# Side-chain swaps in a nanobody against a DUF6884 domain-containing protein

The target is a DUF6884 domain-containing protein from Candidatus Methanofastidiosa, or possibly one domain of it.

Target sequence: MKVLLATACGAKKNKGKMPAIDLYKSSRIKAVYNRKNGADFAVLSAKYGLLYPDRIIKDYEQVLDSRGMHKLMPQVIEFIDKYELIVFFKGGSREEYRELIKQASEAINKPLILIGNRNQEDIGKIEELLLKCTKGDLEKIDEIAPSIETYNLP

Starting nanobody, numbered sequentially along the chain: DVQLVESGGGSVQAGGSLRLSCAASGRTSSIETMAWFRQAPGKEREFVVAIPLDDGITSYADSVKGRFTISVDNAKDTVYLQMNSLKPEDTAVYYCAAIGPSSSRSKVYFYWGLGTQVTVSS

Computed backbone of the complex, before any changes:
């Protein structure tokens, strides 16, 4: 099963042009990335939408709101359409990011799993979750961690 | 509220062409992006193309790039999809969609048409 692991960008950024994985100072993003366990990984940027970790981008200052969400929606839908299942780590991120991914997944009925609460809770469960997901074993997925929410699962 | 009505669907032989239209009515000033999606029998709805009505970059799915072209009329209330070099895999119900910001900080408006059938015979 082709799975995408994603998480939201961070507010604090390094200056200049660099790979997306290196732009954000947030420890959360690298912690999630390091647990991708063979899944593809993307950062959900307020300016660019979903980005592979090696995509070169310049630093920016932009808050995600409904105007940004509607502009990014086609890019996010097109990106997730390439995958069979999306796993989004929502811990430590603003509601707008998880709502963007939720509305994008709903538009094409894409299976979506949200995991994580405040302060990186359940981040240690990501690898176990991804192991089941890549094998196509989606039964009782919500039992892996209490923060799990599921949408559009077969 | 926004209402979307598709037309121009039909049957065509592989290699042929069709042009779909989508007419928007109602509160059309709230629409900022128009899009086409499609759903083949037994499959989930998938992205085809989106066009921002302002300045912005039209986005095509890889499966249709170079074959499909989206356009919009001067009044920005009708969107067209020119489909060339059609393949049997393009057989689907094609849905027009409209996307715009909402007053809610964390939501956008999505409006959907009822769909028009495209059938491509080998």

All structures and binding effects described here come from computation rather than measurement.

(1) The first mutant is A50→V + S106→K + F110→V. In the starting nanobody, the initial template, A50 in CDR2 rests on target P74. In CDR3, S106 lies against target E95, E96 and E99, and F110 against target M73, I77 and A107. For this mutant, the interface is predicted to bind far worse. No reliable binding position emerges, so the three swaps cannot be judged separately.

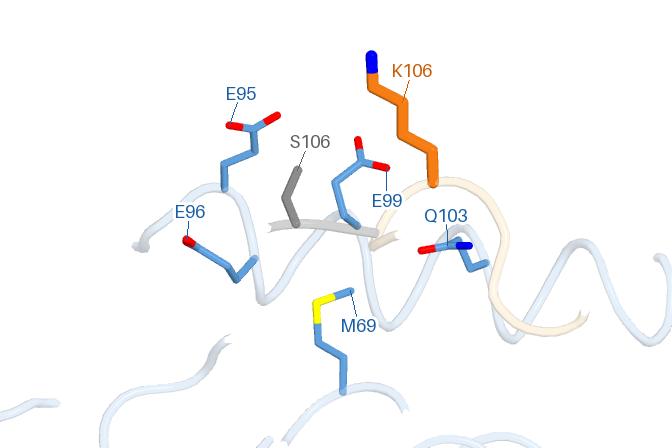
S106→K overlaid on the template's pose near target E95, E96 and E99, with the old side chain gray, the new one orange and target residues blue. Only one of the repeated predictions is pictured each time, with dashes for its possible hydrogen bonds; the description keeps to bonds found in a majority of the models.

(2) F110→Y adds a hydroxyl to the ring that meets target M73, I77 and A107. Should it be adopted, the target is expected to be held far more weakly. The mutant cannot be placed with confidence, but a polar hydroxyl plausibly suits this nonpolar patch poorly.

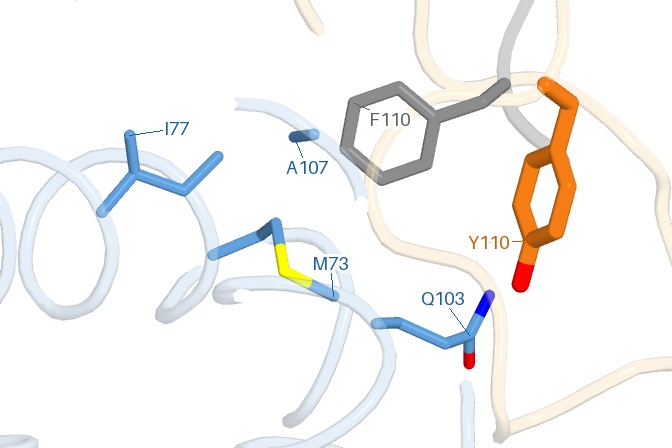
F110→Y overlaid on the template's pose beside target M73, I77 and A107.

(3) V108→D alters a CDR3 residue that sits against target M69 and H70 and hydrogen-bonds through its backbone to target Q103. The swap likely disfavors complex formation, and strongly. Its contacts are uncertain, though burying a charge in place of a hydrophobic side chain is probably costly.

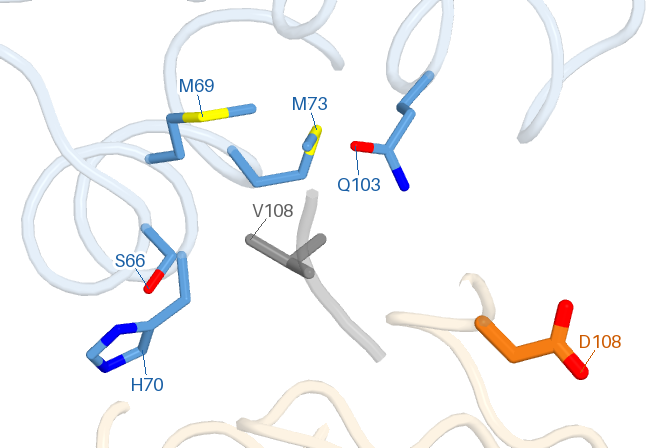
V108→D overlaid on the template's pose near target M69, H70 and Q103.

(4) A50→L + I99→L + P101→V changes the alanine on target P74 and two CDR3 residues on target H70, of which P101 also meets target S66. According to the structural model, the combination greatly decreases binding. No dependable complex results. All three positions stay nonpolar, which suggests that side-chain shape or loop stiffness matters too.

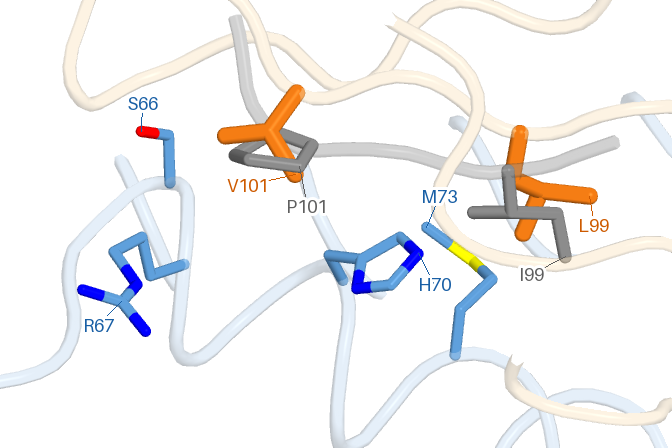
P101→V and I99→L with target S66, H70 and M73.

(5) G100→W + R105→S + F110→K lies wholly in CDR3. G100 grazes target H70, and F110 covers the nonpolar patch. R105 forms a salt bridge with target E96 and a backbone hydrogen bond with target S66, but sits near the like-charged target R94. In the prediction, the change seems to hurt badly. The geometry is unresolved; a charge on the nonpolar patch and a bulky tryptophan in the loop are both possible causes.

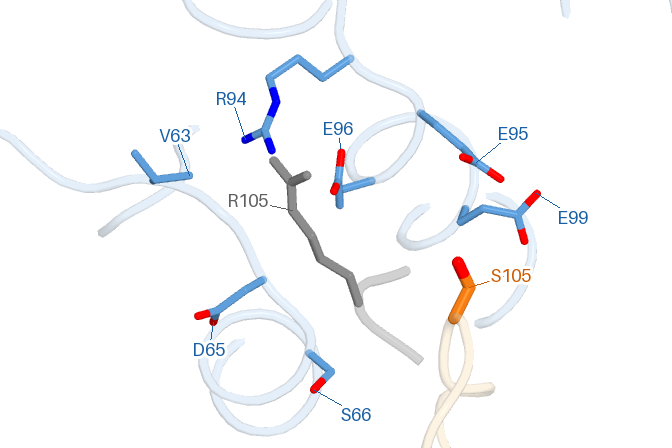
R105→S overlaid on the template's pose near target S66, R94 and E96.

(6) E32→G removes a CDR1 side chain that touches and hydrogen-bonds to target H70. Judged against the template, the predicted effect is a large improvement, and this mutant becomes the template. G32 hardly reaches the histidine, but neighboring T33 now hydrogen-bonds to it, and binder V108 gains contact with target S66. Losing the glutamate may let the loops settle more favorably against this helix.

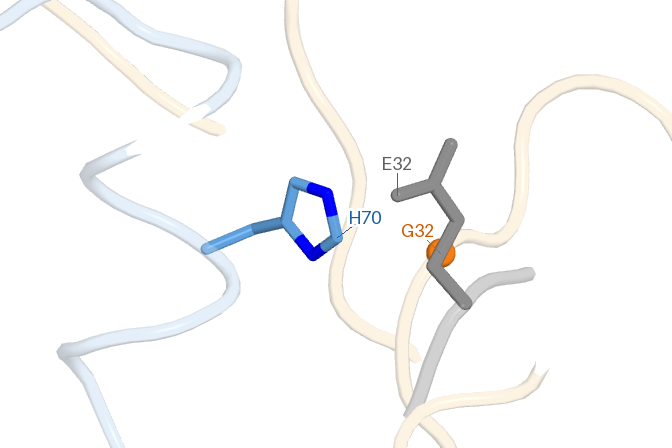
E32→G beside target H70.

(7) F110→L replaces the ring, now resting on target M73 and A107, with a smaller aliphatic group. For this mutant, the modelled interface binds worse. L110 keeps only target A107. Binder V108 picks up target M73, but framework R45 loses its hydrogen bond to the backbone of target A107. Leucine apparently cannot span the patch as phenylalanine does.

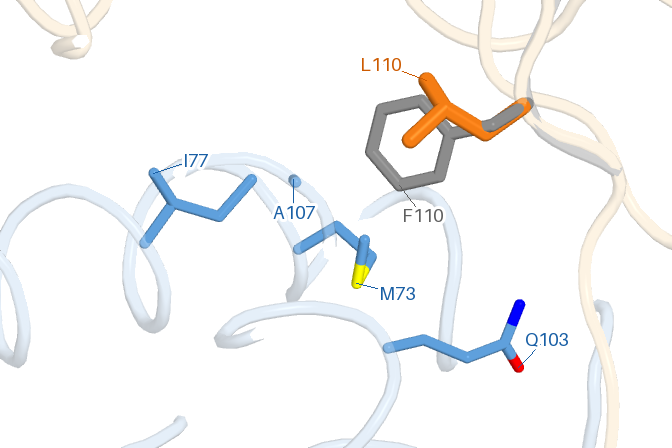
F110→L with target M73, I77 and A107.

(8) G32→H + G100→N + S102→M enlarges two glycines that skim target H70 and a CDR3 serine whose backbone hydrogen-bonds to target S66. If these swaps are adopted, the predicted hold on the target is much weaker. No trustworthy arrangement is found. Crowding around target H70 could be responsible, although no single swap is isolated.

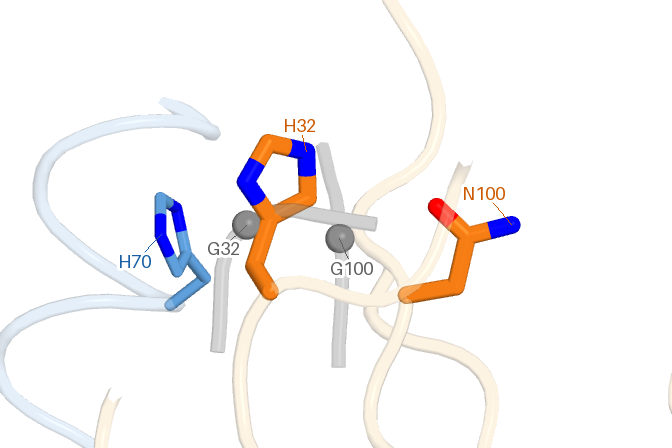
G32→H and G100→N around target H70.

(9) In S59→N + I99→V + F110→Y, the CDR2 serine only brushes target P74, while I99 contacts target H70 and M73, and F110 target M73 and A107. The combination likely disfavors complex formation by a wide margin. Its contacts cannot be assigned. The tyrosine, damaging alone in mutant 2, may suffice to explain this, leaving the other swaps unjudged.

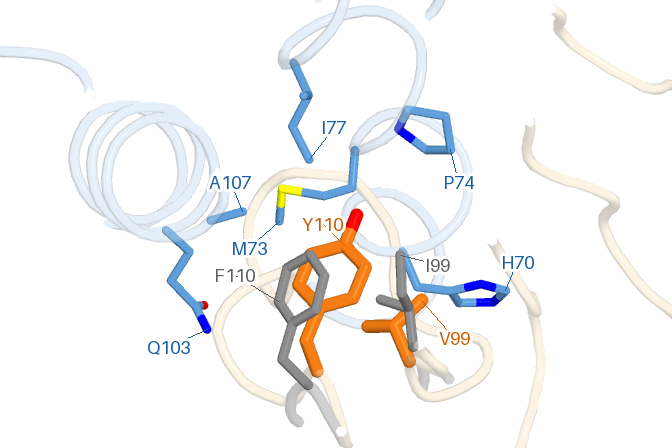
F110→Y and I99→V overlaid on the template's pose near target H70, M73 and A107.

(10) A50→W + D55→W + V108→K alters the contact with target P74, a CDR2 salt bridge to target K71, and the valine lodged among target S66, M69 and H70. According to the model, binding decreases sharply. The nanobody has no well-defined placement. Added bulk in CDR2, the removed acid and a charge at binder position 108 could each contribute.

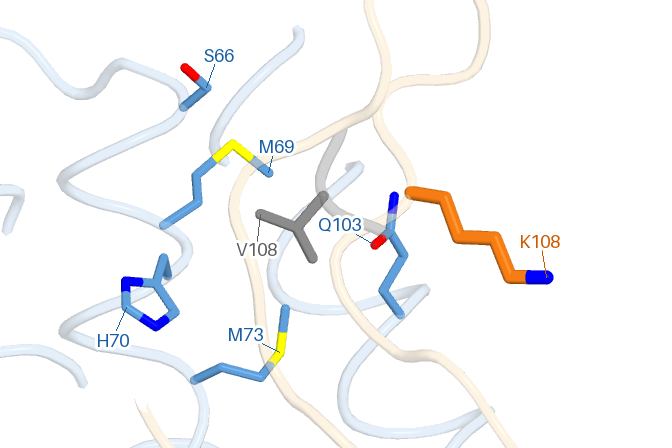
V108→K with target S66, M69 and H70.

(11) K107→P replaces a CDR3 lysine that forms a salt bridge with target E99. The change seems to hurt predicted binding severely. No credible complex is obtained. Besides removing the charge, proline restricts the backbone, so it may distort the loop next to binder V108.

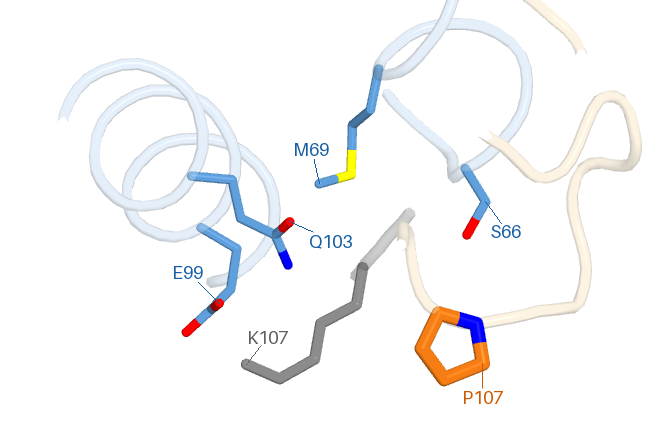
K107→P near target E99 and Q103.

(12) F110→I puts a β-branched side chain where the ring meets target M73 and A107. Relative to the template, the computed effect on binding is a reduction. I110 scarcely reaches target A107, and binder K107 loses its salt bridge to target E99, although binder I99 gains target P74. As with leucine, hydrophobicity appears insufficient without the ring's reach.

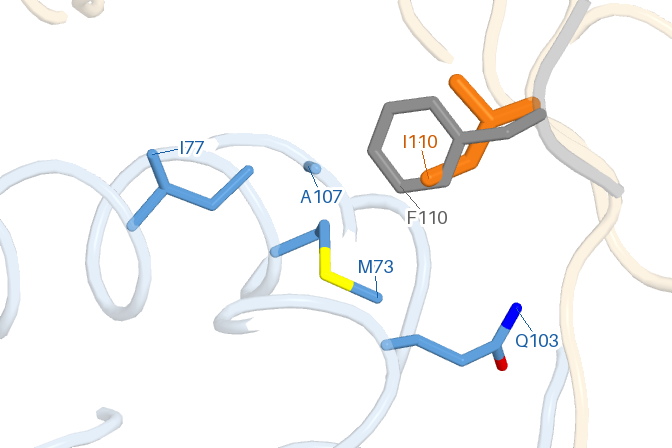
F110→I with target M73, I77 and A107.

(13) G32→N + T33→Y + I99→V changes three residues around target H70: G32 grazes it, T33 hydrogen-bonds to it, and I99 lies against both it and target M73. For this mutant, the interface is predicted to bind much worse. The new contacts are unknown, but the larger CDR1 residues may disrupt the fit that allows the threonine's hydrogen bond.

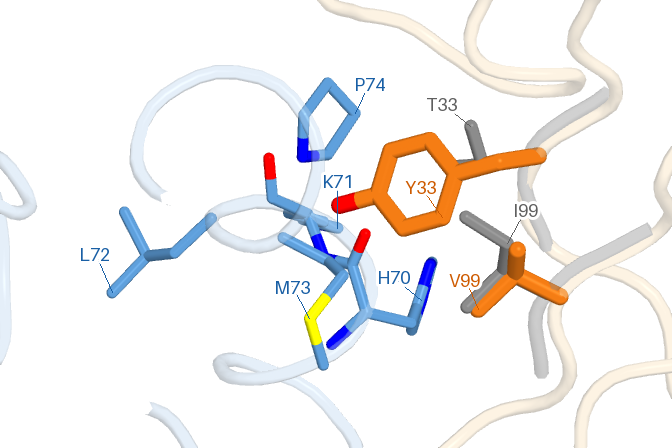
T33→Y and I99→V overlaid on the template's pose near target H70, K71 and M73.

(14) D55→H + G100→L + V108→H replaces the acid paired with target K71, a glycine close to target H70, and the valine on target S66, M69 and H70. Should the set be adopted, the target is expected to be held far more loosely. The model yields no reliable geometry. A poor fit of histidine in the valine's place would agree with mutants 3 and 10, but is not tested alone.

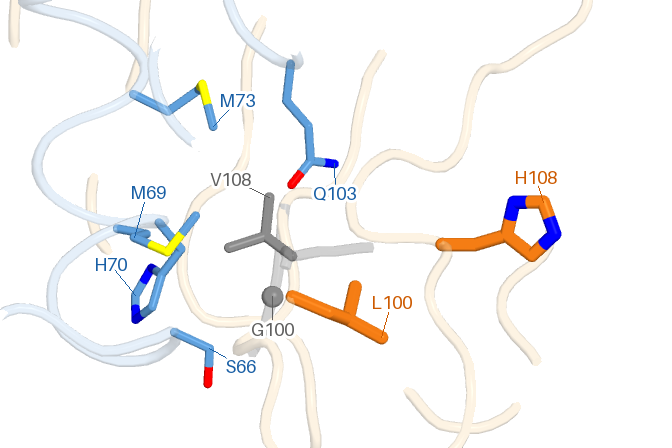
V108→H and G100→L overlaid on the template's pose near target S66, M69 and H70.

(15) G32→A adds a methyl group to the glycine that skims target H70. The swap likely disfavors complex formation to a large degree. A32 now presses on the histidine, while binder T33 loses its hydrogen bond and binder I99 its packing there, and framework F47 leaves target P74. New salt bridges, binder D54 to target R67 and binder K65 to target E78, do not compensate. Even a methyl here seems enough to shift the whole nanobody.

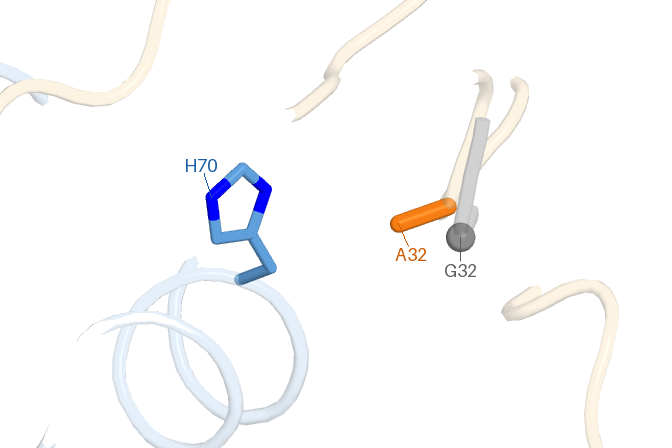
G32→A beside target H70.

(16) G100→V + R105→G + S106→T alters three CDR3 residues. G100 grazes target H70; R105 touches target D65 and bonds to the backbone of target S66, close to target R94; S106 hydrogen-bonds to target E95 and lies against it and E96. The change seems to help predicted binding, and all three swaps enter the template. V100 makes no steady contact, G105 keeps the backbone bond, and T106 rests on target E96. Framework F37 gains target A107, while binder K107 loses its salt bridge. Relief of repulsion from target R94 is a plausible reason, though credit cannot be assigned to one swap.

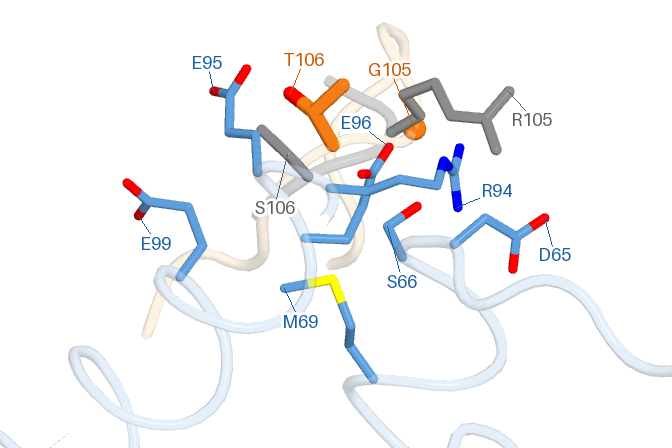
S106→T and R105→G with target S66, R94, E95 and E96.

(17) In P52→I + D54→E + Y109→I, neither P52 in CDR2 nor Y109 in CDR3 has a steady target contact, while D54 forms a salt bridge with target K71. According to the structural model, the combination increases binding, and it is kept. I52 lies against target K71, and E54 retains the salt bridge, although binder D55 loses its own. I109 just brushes target Q103. The gain may come from meeting both the lysine's aliphatic stem and its charged tip, but the swaps are not separated.

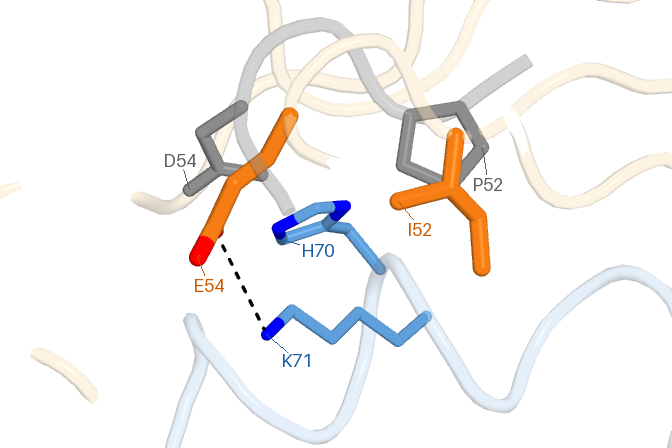
D54→E and P52→I with target H70 and K71.

The best design is mutant 17, which carries E32→G + P52→I + D54→E + G100→V + R105→G + S106→T + Y109→I. It is predicted to bind far better than the starting nanobody, with a confidently modelled interface.

Final sequence: DVQLVESGGGSVQAGGSLRLSCAASGRTSSIGTMAWFRQAPGKEREFVVAIILEDGITSYADSVKGRFTISVDNAKDTVYLQMNSLKPEDTAVYYCAAIVPSSSGTKVIFYWGLGTQVTVSS

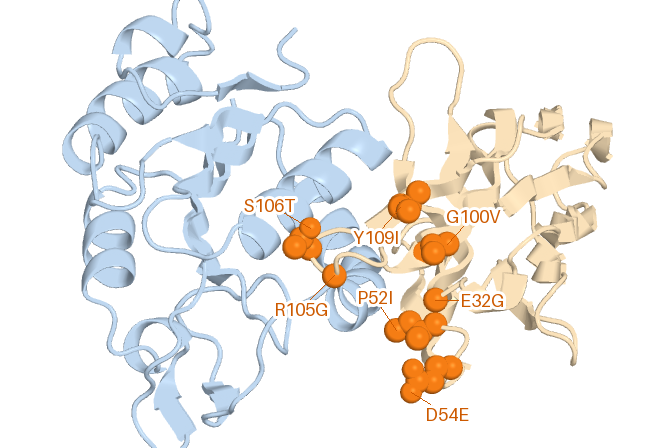
The final complex, with the target pale blue, the binder pale orange and side chains that differ from the start as orange spheres.

The predictions favor a binder that fits closely around target H70 and covers the adjoining nonpolar surface. Near the histidine, they favor glycine at binder position 32, a hydrogen-bonding T33 and a compact, nonpolar V108, with I99 and P101 packed alongside. Over target M73 and A107, phenylalanine at binder position 110 outperforms leucine, isoleucine and especially tyrosine. Framework F37, F47 and W112 extend this nonpolar contact, and framework E44 and R45 add hydrogen bonds, though none of these is varied.

At the edges, where the evidence comes from combined swaps, the favored design keeps a small A50 on target P74 and offers target K71 a nonpolar residue at 52 and an acid at 54. It also bonds to target S66 through the backbones of binder S102 and G105, with no positive charge at 105 near target R94. The predictions argue against a side chain at binder position 32, proline at 107, a charge at 108, and a polar or smaller residue at 110.